The binder covers a largely hydrophobic surface formed by the first and last β-strands of its target, together with neighbouring loops and a helix. The target comes from Anisakis simplex and is inferred by orthology to be a 5'-tyrosyl-DNA phosphodiesterase, or one domain of it. All structures and outcomes here are computational predictions, untested by experiment.

Target sequence: MKVHLLNTHLESMKEHSDIRKAQMQECFDLVKEWNDGRSLIVFGGDLNIRDNEAGYRNDIECYYEILNVGTLPDGFQDAWVAAGSQHKWRFTWDSSANDNVEAGGARCRFDRLYFHGGGVFSSVDFSLQGKDRIRRVLCFPSDHWAVLAKFHV

Starting binder, a 78-residue minibinder: SIRLRLDDELAMTKLRVRLDDDEAEIELQSDGLAIRVRIEPDPDGTNYTLSVLLRTSSAASSSSRKIQRAEIDIDRDR

Computed backbone of the complex, before any changes:
Amino acid sequence: MKVHLLNTHLESMKEHSDIRKAQMQECFDLVKEWNDGRSLIVFGGDLNIRDNEAGYRNDIECYYEILNVGTLPDGFQDAWVAAGSQHKWRFTWDSSANDNVEAGGARCRFDRLYFHGGGVFSSVDFSLQGKDRIRRVLCFPSDHWAVLAKFHV
Amino acid sequence: SIRLRLDDELAMTKLRVRLDDDEAEIELQSDGLAIRVRIEPDPDGTNYTLSVLLRTSSAASSSSRKIQRAEIDIDRDR
């Protein structure tokens, strides 16, 4: 069994949605090349995709469908969604809970993990990691929670 | 058996690999990005749990786009 992994950090600025779309299309093109129908393919990372409608009203709906529902490459799924869309694992960048982030309580699902199961998986679990403070310094490890997917083969 | 191929466009990637008879853990780290993969057989030995962790941090010093890529080939030999 082959496993292909891609972790990326997309363009961050709110006004740079066109750049993120182009970068995301490059990721789609790459994972399509890897897809032989028999491999596990995982791609994700900090995609910097916002649910905020102020700067992305029309793009958010199209972009959301592209990234989450109707425009992912064939056979790809969002691991958070496939595992049941649990609210406790939704926001990976959360200024209401992570004091490395100063953003007035804003919360976003910037970090995502997509997969193609290769026809061999029975189930997937999803969770966030790094939500406990480091005792020595009483800080969280990062300004983002980490995304963890467990694939039961 | 487990075979690892790395295809990383970043100049400096740190790799850690731990291999036991039944388990593998691979960790790739490059300035603000990390992938950790753990491969564990189920207790009955017929199935595996594959754990993939992705980590990113905005504390990375570069504003340019970064990509980490890896390929792992898992052959079950009994």

Initially, binder strand 5 pairs with the target's last strand, and binder strand 6 with its first. Each step mutates the best design so far, the template, and is compared with it. Mutations arrive in groups, so explanations of individual effects are inferences.

In step 1, the predicted effect of R55M, K66V and R69I on binding is favorable. Binder Ile69 keeps the arginine's contact with target Trp34 and adds target Leu6, plausibly because a nonpolar side chain suits this patch. Binder Met55 still lies against target Ala146, and binder Val66 retains the backbone hydrogen bonds to target Thr8 and His9. This variant becomes the template.

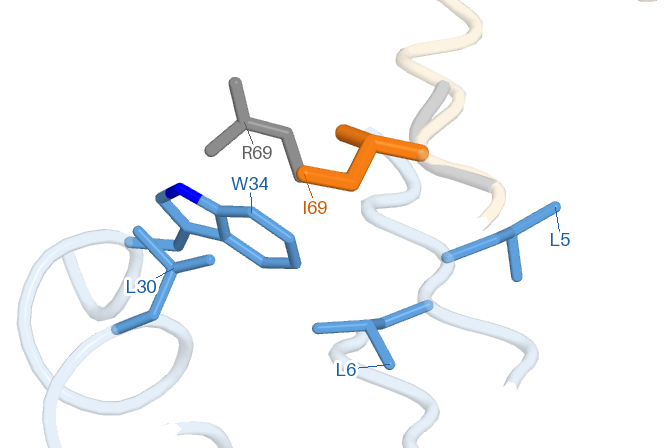
R69I near target Leu5, Leu6, Leu30 and Trp34, with the old side chain gray, the new one orange and target residues blue. Here and below, any dashes link polar atoms that lie close in one sampled model; the text counts only contacts that most of the models share.

Step 2 introduces D42R, T56L and R65P, which are predicted to leave the binder sticking about as tightly as before. Binder Arg42 gains a hydrogen bond to the backbone of target Val153. However, binder Leu56 loses the threonine's hydrogen bonds to target Asp111 and Ser142, and binder Pro65 gives up a salt bridge to target Glu26. Gains and losses may cancel, and the template stays.

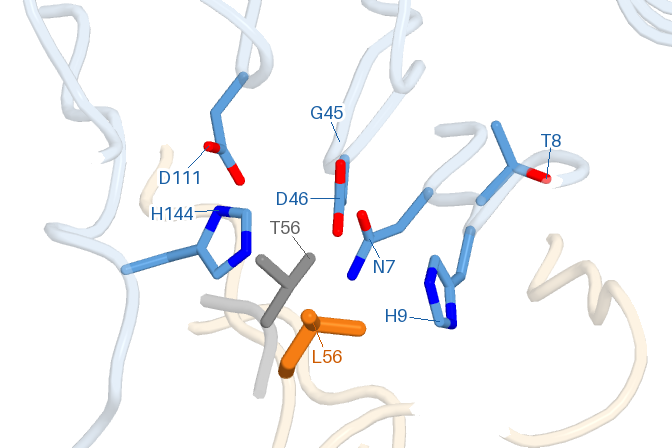
T56L near target His9, Asp46 and Asp111.

In step 3, the binder is changed by D8P, S51P and L54E. What follows is a large predicted impairment, with no reliable placement on the target. In the template, binder Leu54 nestles against target Asn7, Gly44, Leu113 and Val147, where a charge would probably be costly. Proline may also disrupt binder strands 1 and 5.

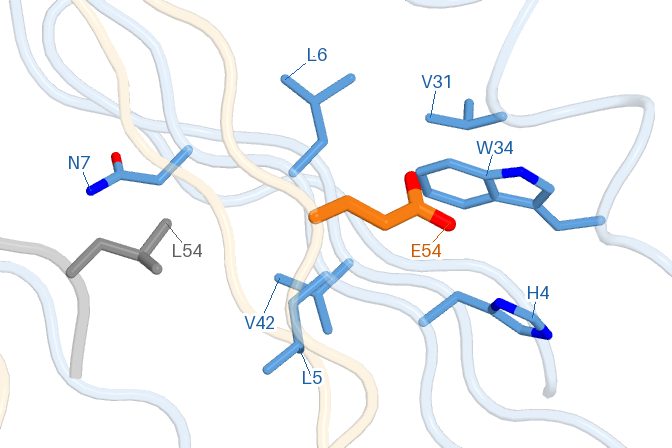
L54E, with the variant laid onto the template's pose, near target Leu5, Asn7 and Val42.

With L50R, L54D and A70L in step 4, the modelled complex seems far more loosely bound, and its arrangement is uncertain. Charges replace the leucines that contact target Val3 (binder position 50) and target Leu113 and Val147 (binder position 54), a likely mismatch. The part played by the larger binder Leu70, at a position facing target Leu5, cannot be separated.

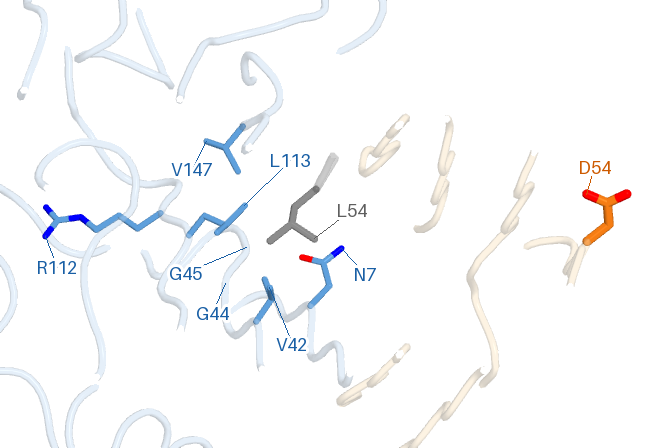
L54D, with the variant laid onto the template's pose, near target Gly44, Leu113 and Val147.

In step 5, the predicted effect of L33I, V37I and S58K is detrimental. Binder Ile33 moves its contact from target Thr8 to His9, and the adjacent binder Ala34 loses its hydrogen bond to target Asn7. Closer contacts of binder Ile37 with target Leu5 and binder Lys58 with target Asp143 apparently do not compensate.

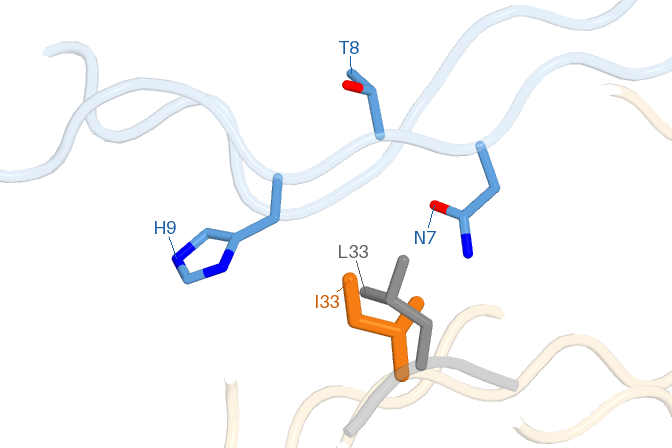
L33I beside target Asn7, Thr8 and His9.

Step 6 makes T49W, V66N and I69Y, and the binder is expected to stick about as well as before. Binder Trp49 spreads over target Lys150, Phe151 and His152, while binder Tyr69 adds target Leu30 to the isoleucine's partners. Binder Asn66 preserves the backbone bonds. The extra aromatic contact brings no net gain, and the template is kept.

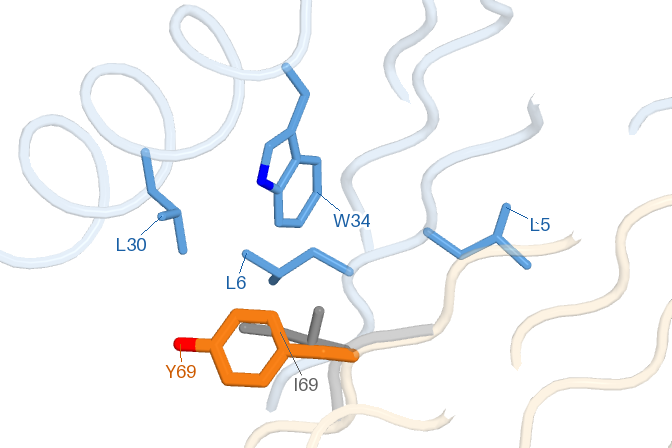
I69Y near target Leu6, Leu30 and Trp34.

Step 7 changes the binder by I67V, Q68Y and I69V, and the predicted consequence is impairment. The shorter valines lose their packing on target Leu6 and, for position 69, target Trp34. Binder Tyr68 lacks the glutamine's backbone and side-chain hydrogen bonds to target Asn7. Strand 6 appears to loosen as a whole.

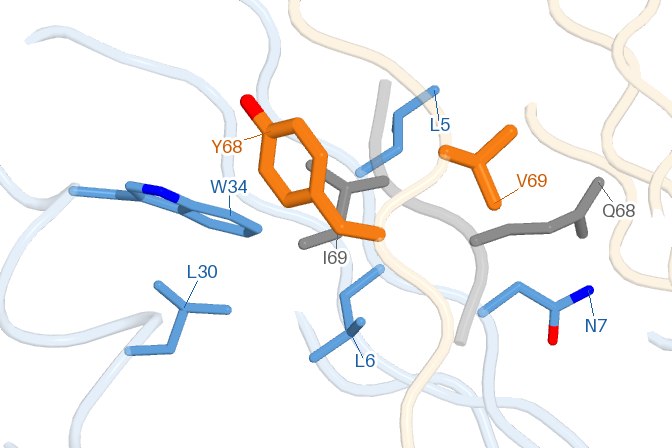
Q68Y and I69V near target Leu6, Asn7 and Trp34.

With L50K, L54W and I72Y in step 8, the complex is predicted to be much more loosely bound, and no dependable binding mode emerges. Binder Lys50 puts a charge where leucine met target Val3, and binder Trp54 may be too bulky for the space by target Leu113 and Val147. The effect of tyrosine at binder position 72, which paired with the backbone of target Val3, is unresolved.

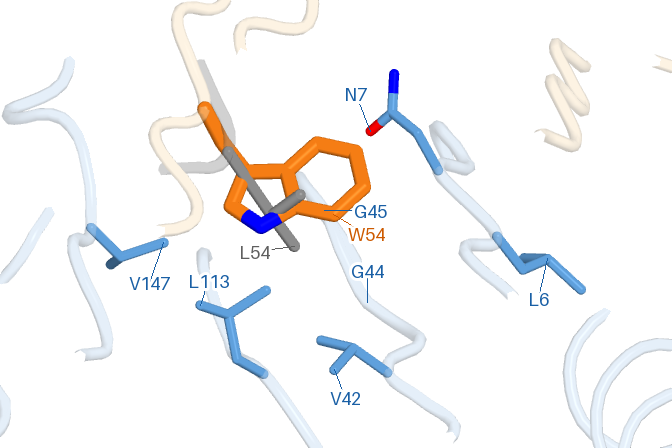
L54W near target Asn7, Leu113 and Val147.

In step 9, the computed effect of D42M, V66A and I67M on binding is roughly neutral, so the template stands. Binder position 42 remains without a stable partner, and binder Met67 takes over the contact with target Leu6. Binder Ala66 keeps its bonds to target Thr8 and His9, suggesting that this position contributes mainly through its backbone.

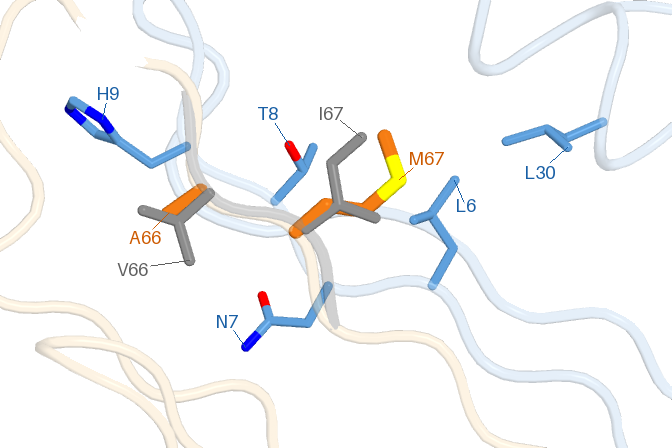
V66A and I67M near target Leu6, Thr8 and His9.

Step 10 applies T49M, L53Y and I69W, which make the binder stick less tightly in the prediction. Binder Met49 adds target His152, but binder Tyr53 loses target Ala146, and binder Trp69 keeps target Trp34 while losing Leu6. The larger rings may fit these surfaces less well than the side chains they replace.

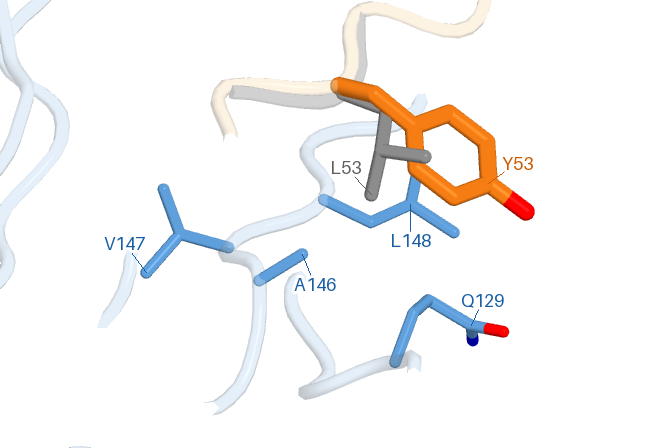
L53Y near target Gln129, Ala146 and Leu148.

In step 11, the binder is changed by T49P, L54E and I72L. What follows is a predicted enhancement, accompanied by a shift in pose. Strand 5 slides by three residues, so binder Leu53 replaces Leu50 as the backbone partner of target Phe151 and settles against target Val3, Leu40 and Phe121. Binder Met55 now contacts target Leu5 and Val42. Binder Pro49 moves from target Lys150 to Met1, while binder Leu72 stays paired with target Val3.

Binder Glu54 leaves the leucine's old site for target Leu148 and Lys150, where a nearby positive charge should suit it. The same mutation accompanied a large loss in step 3, so its value evidently depends on its companions and the strand's alignment. This variant becomes the template.

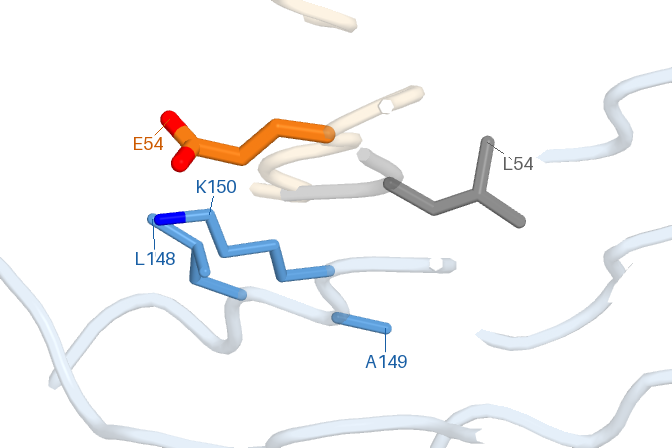
L54E near target Leu148, Ala149 and Lys150, with the old binder laid onto the new pose.

With S51P, R65P and A70L in step 12, the predicted complex seems far more loosely bound. Binder Pro65 forfeits the salt bridge to target Glu26, although that was tolerated in step 2. Binder Pro51 still pairs with target Val153, and binder Leu70 with target Leu5. Proline may strain strand 5, but the contacts do not explain so large a loss.

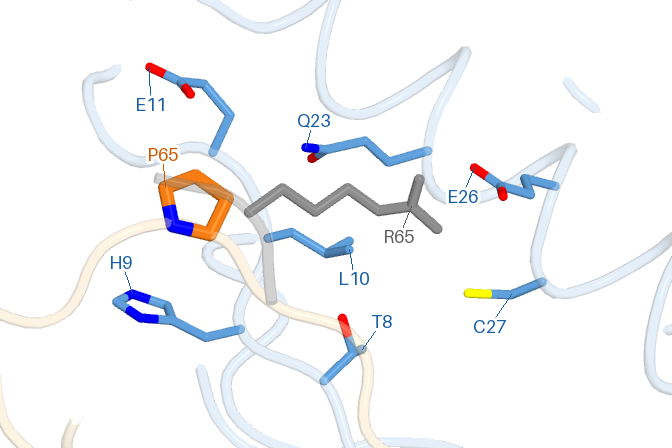
R65P near target Leu10, Gln23 and Glu26.

In step 13, the predicted effect of S51P, L53I and T56L is strongly detrimental. Binder Pro51 loses the backbone bond to target Val153. Binder Ile53 loses both the pairing with target Phe151 and the leucine's hydrophobic contacts. Binder Leu56 gains target Ala146, which seems little compensation for the disrupted strand.

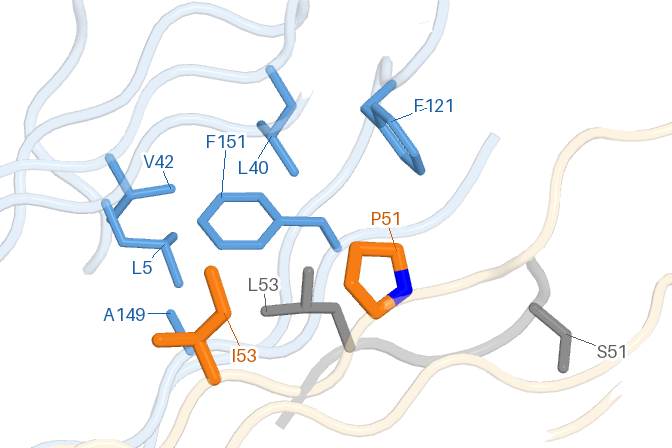
L53I and S51P near target Leu40, Phe121 and Phe151, with the old binder laid onto the new pose.

Step 14 brings T13D, I67T and D73E, and the binder is predicted to stick far less tightly. Binder Thr67 still touches target Leu6, but offers it a smaller, more polar surface. Binder position 13 has no stable target contact, and position 73 only grazes target Met1. These contacts explain little, though aspartate could destabilize binder strand 2.

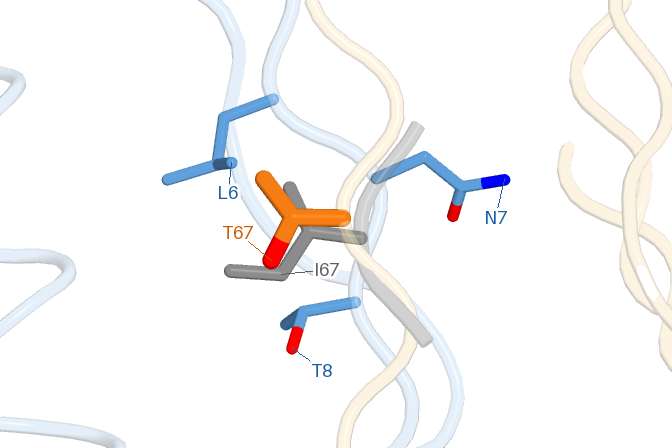
I67T beside target Leu6, Asn7 and Thr8.

Step 15 changes the binder by P49W, S57Q and A70L, with impairment as the computed result. The pose shifts, and binder Trp49 leaves target Met1 for Lys150, Phe151 and His152, suggesting a slip toward the earlier alignment. Binder Gln57 loses the serine's hydrogen bonds to target Asn7 and Val147. Binder Leu70 keeps its contacts with target Leu5.

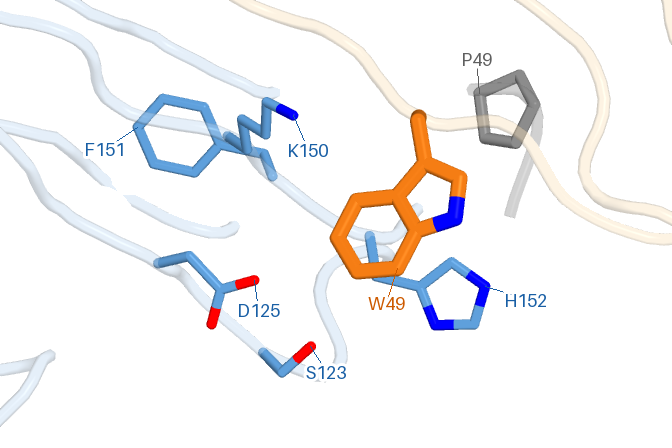
P49W near target Lys150, Phe151 and His152, with the old binder laid onto the new pose.

With A34V, L53I and R65S in step 16, the modelled complex seems much more loosely bound. Binder Ile53 retains target Leu40 and the Phe151 pairing but loses target Val3 and Phe121, perhaps because it branches closer to the backbone than leucine. Binder Val34 loses the hydrogen bond to target Asn7. Binder Ser65 trades the salt bridge with target Glu26 for hydrogen bonds to target His9 and Gln23.

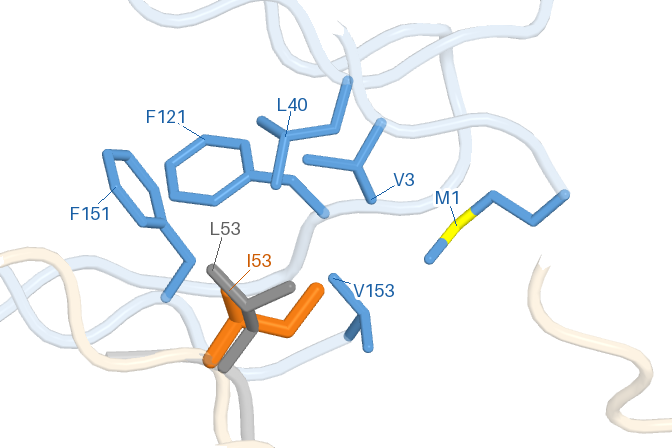
L53I near target Val3, Leu40 and Phe121.

The best design overall is the step 11 variant, which carries T49P, L54E, R55M, K66V, R69I and I72L. It is predicted to bind far better than the starting design, with a confidently modelled interface.

Final binder: SIRLRLDDELAMTKLRVRLDDDEAEIELQSDGLAIRVRIEPDPDGTNYPLSVLEMTSSAASSSSRVIQIAELDIDRDR

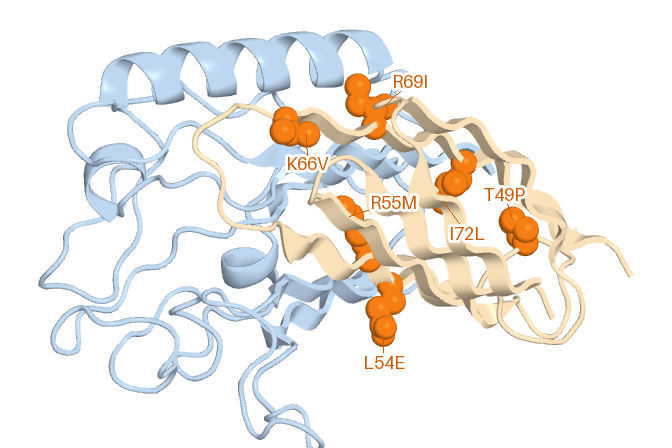
The final complex, with the target pale blue, the binder pale orange and side chains that differ from the start as orange spheres.

The predictions favor a binder that pairs its backbone with both terminal strands of this target and fills the hydrophobic surface between them. In the final alignment, binder positions 51, 53, 55 and 57 pair with the last strand. Leucine at 53 reaches target Val3, Leu40 and Phe121, methionine at 55 covers target Leu5 and Val42, and a small serine at 57 hydrogen-bonds to target Asn7. Glutamate at binder position 54 is accommodated when it faces target Lys150.

Along the first strand, the predictions favor continuous pairing through binder positions 66, 68, 70, 72 and 74, with some freedom of side chain at 66. Isoleucine or methionine suits binder position 67, against target Leu6, and isoleucine or tyrosine suits 69, against target Trp34. Binder Ala34 and Gln68 supply hydrogen bonds to target Asn7, and binder Arg65 forms a salt bridge with target Glu26.

Changes to avoid, each seen only alongside other mutations, are proline at binder position 51, isoleucine at 53, leucine at 70, smaller side chains at 67, and charges that remain pointed into the hydrophobic surface.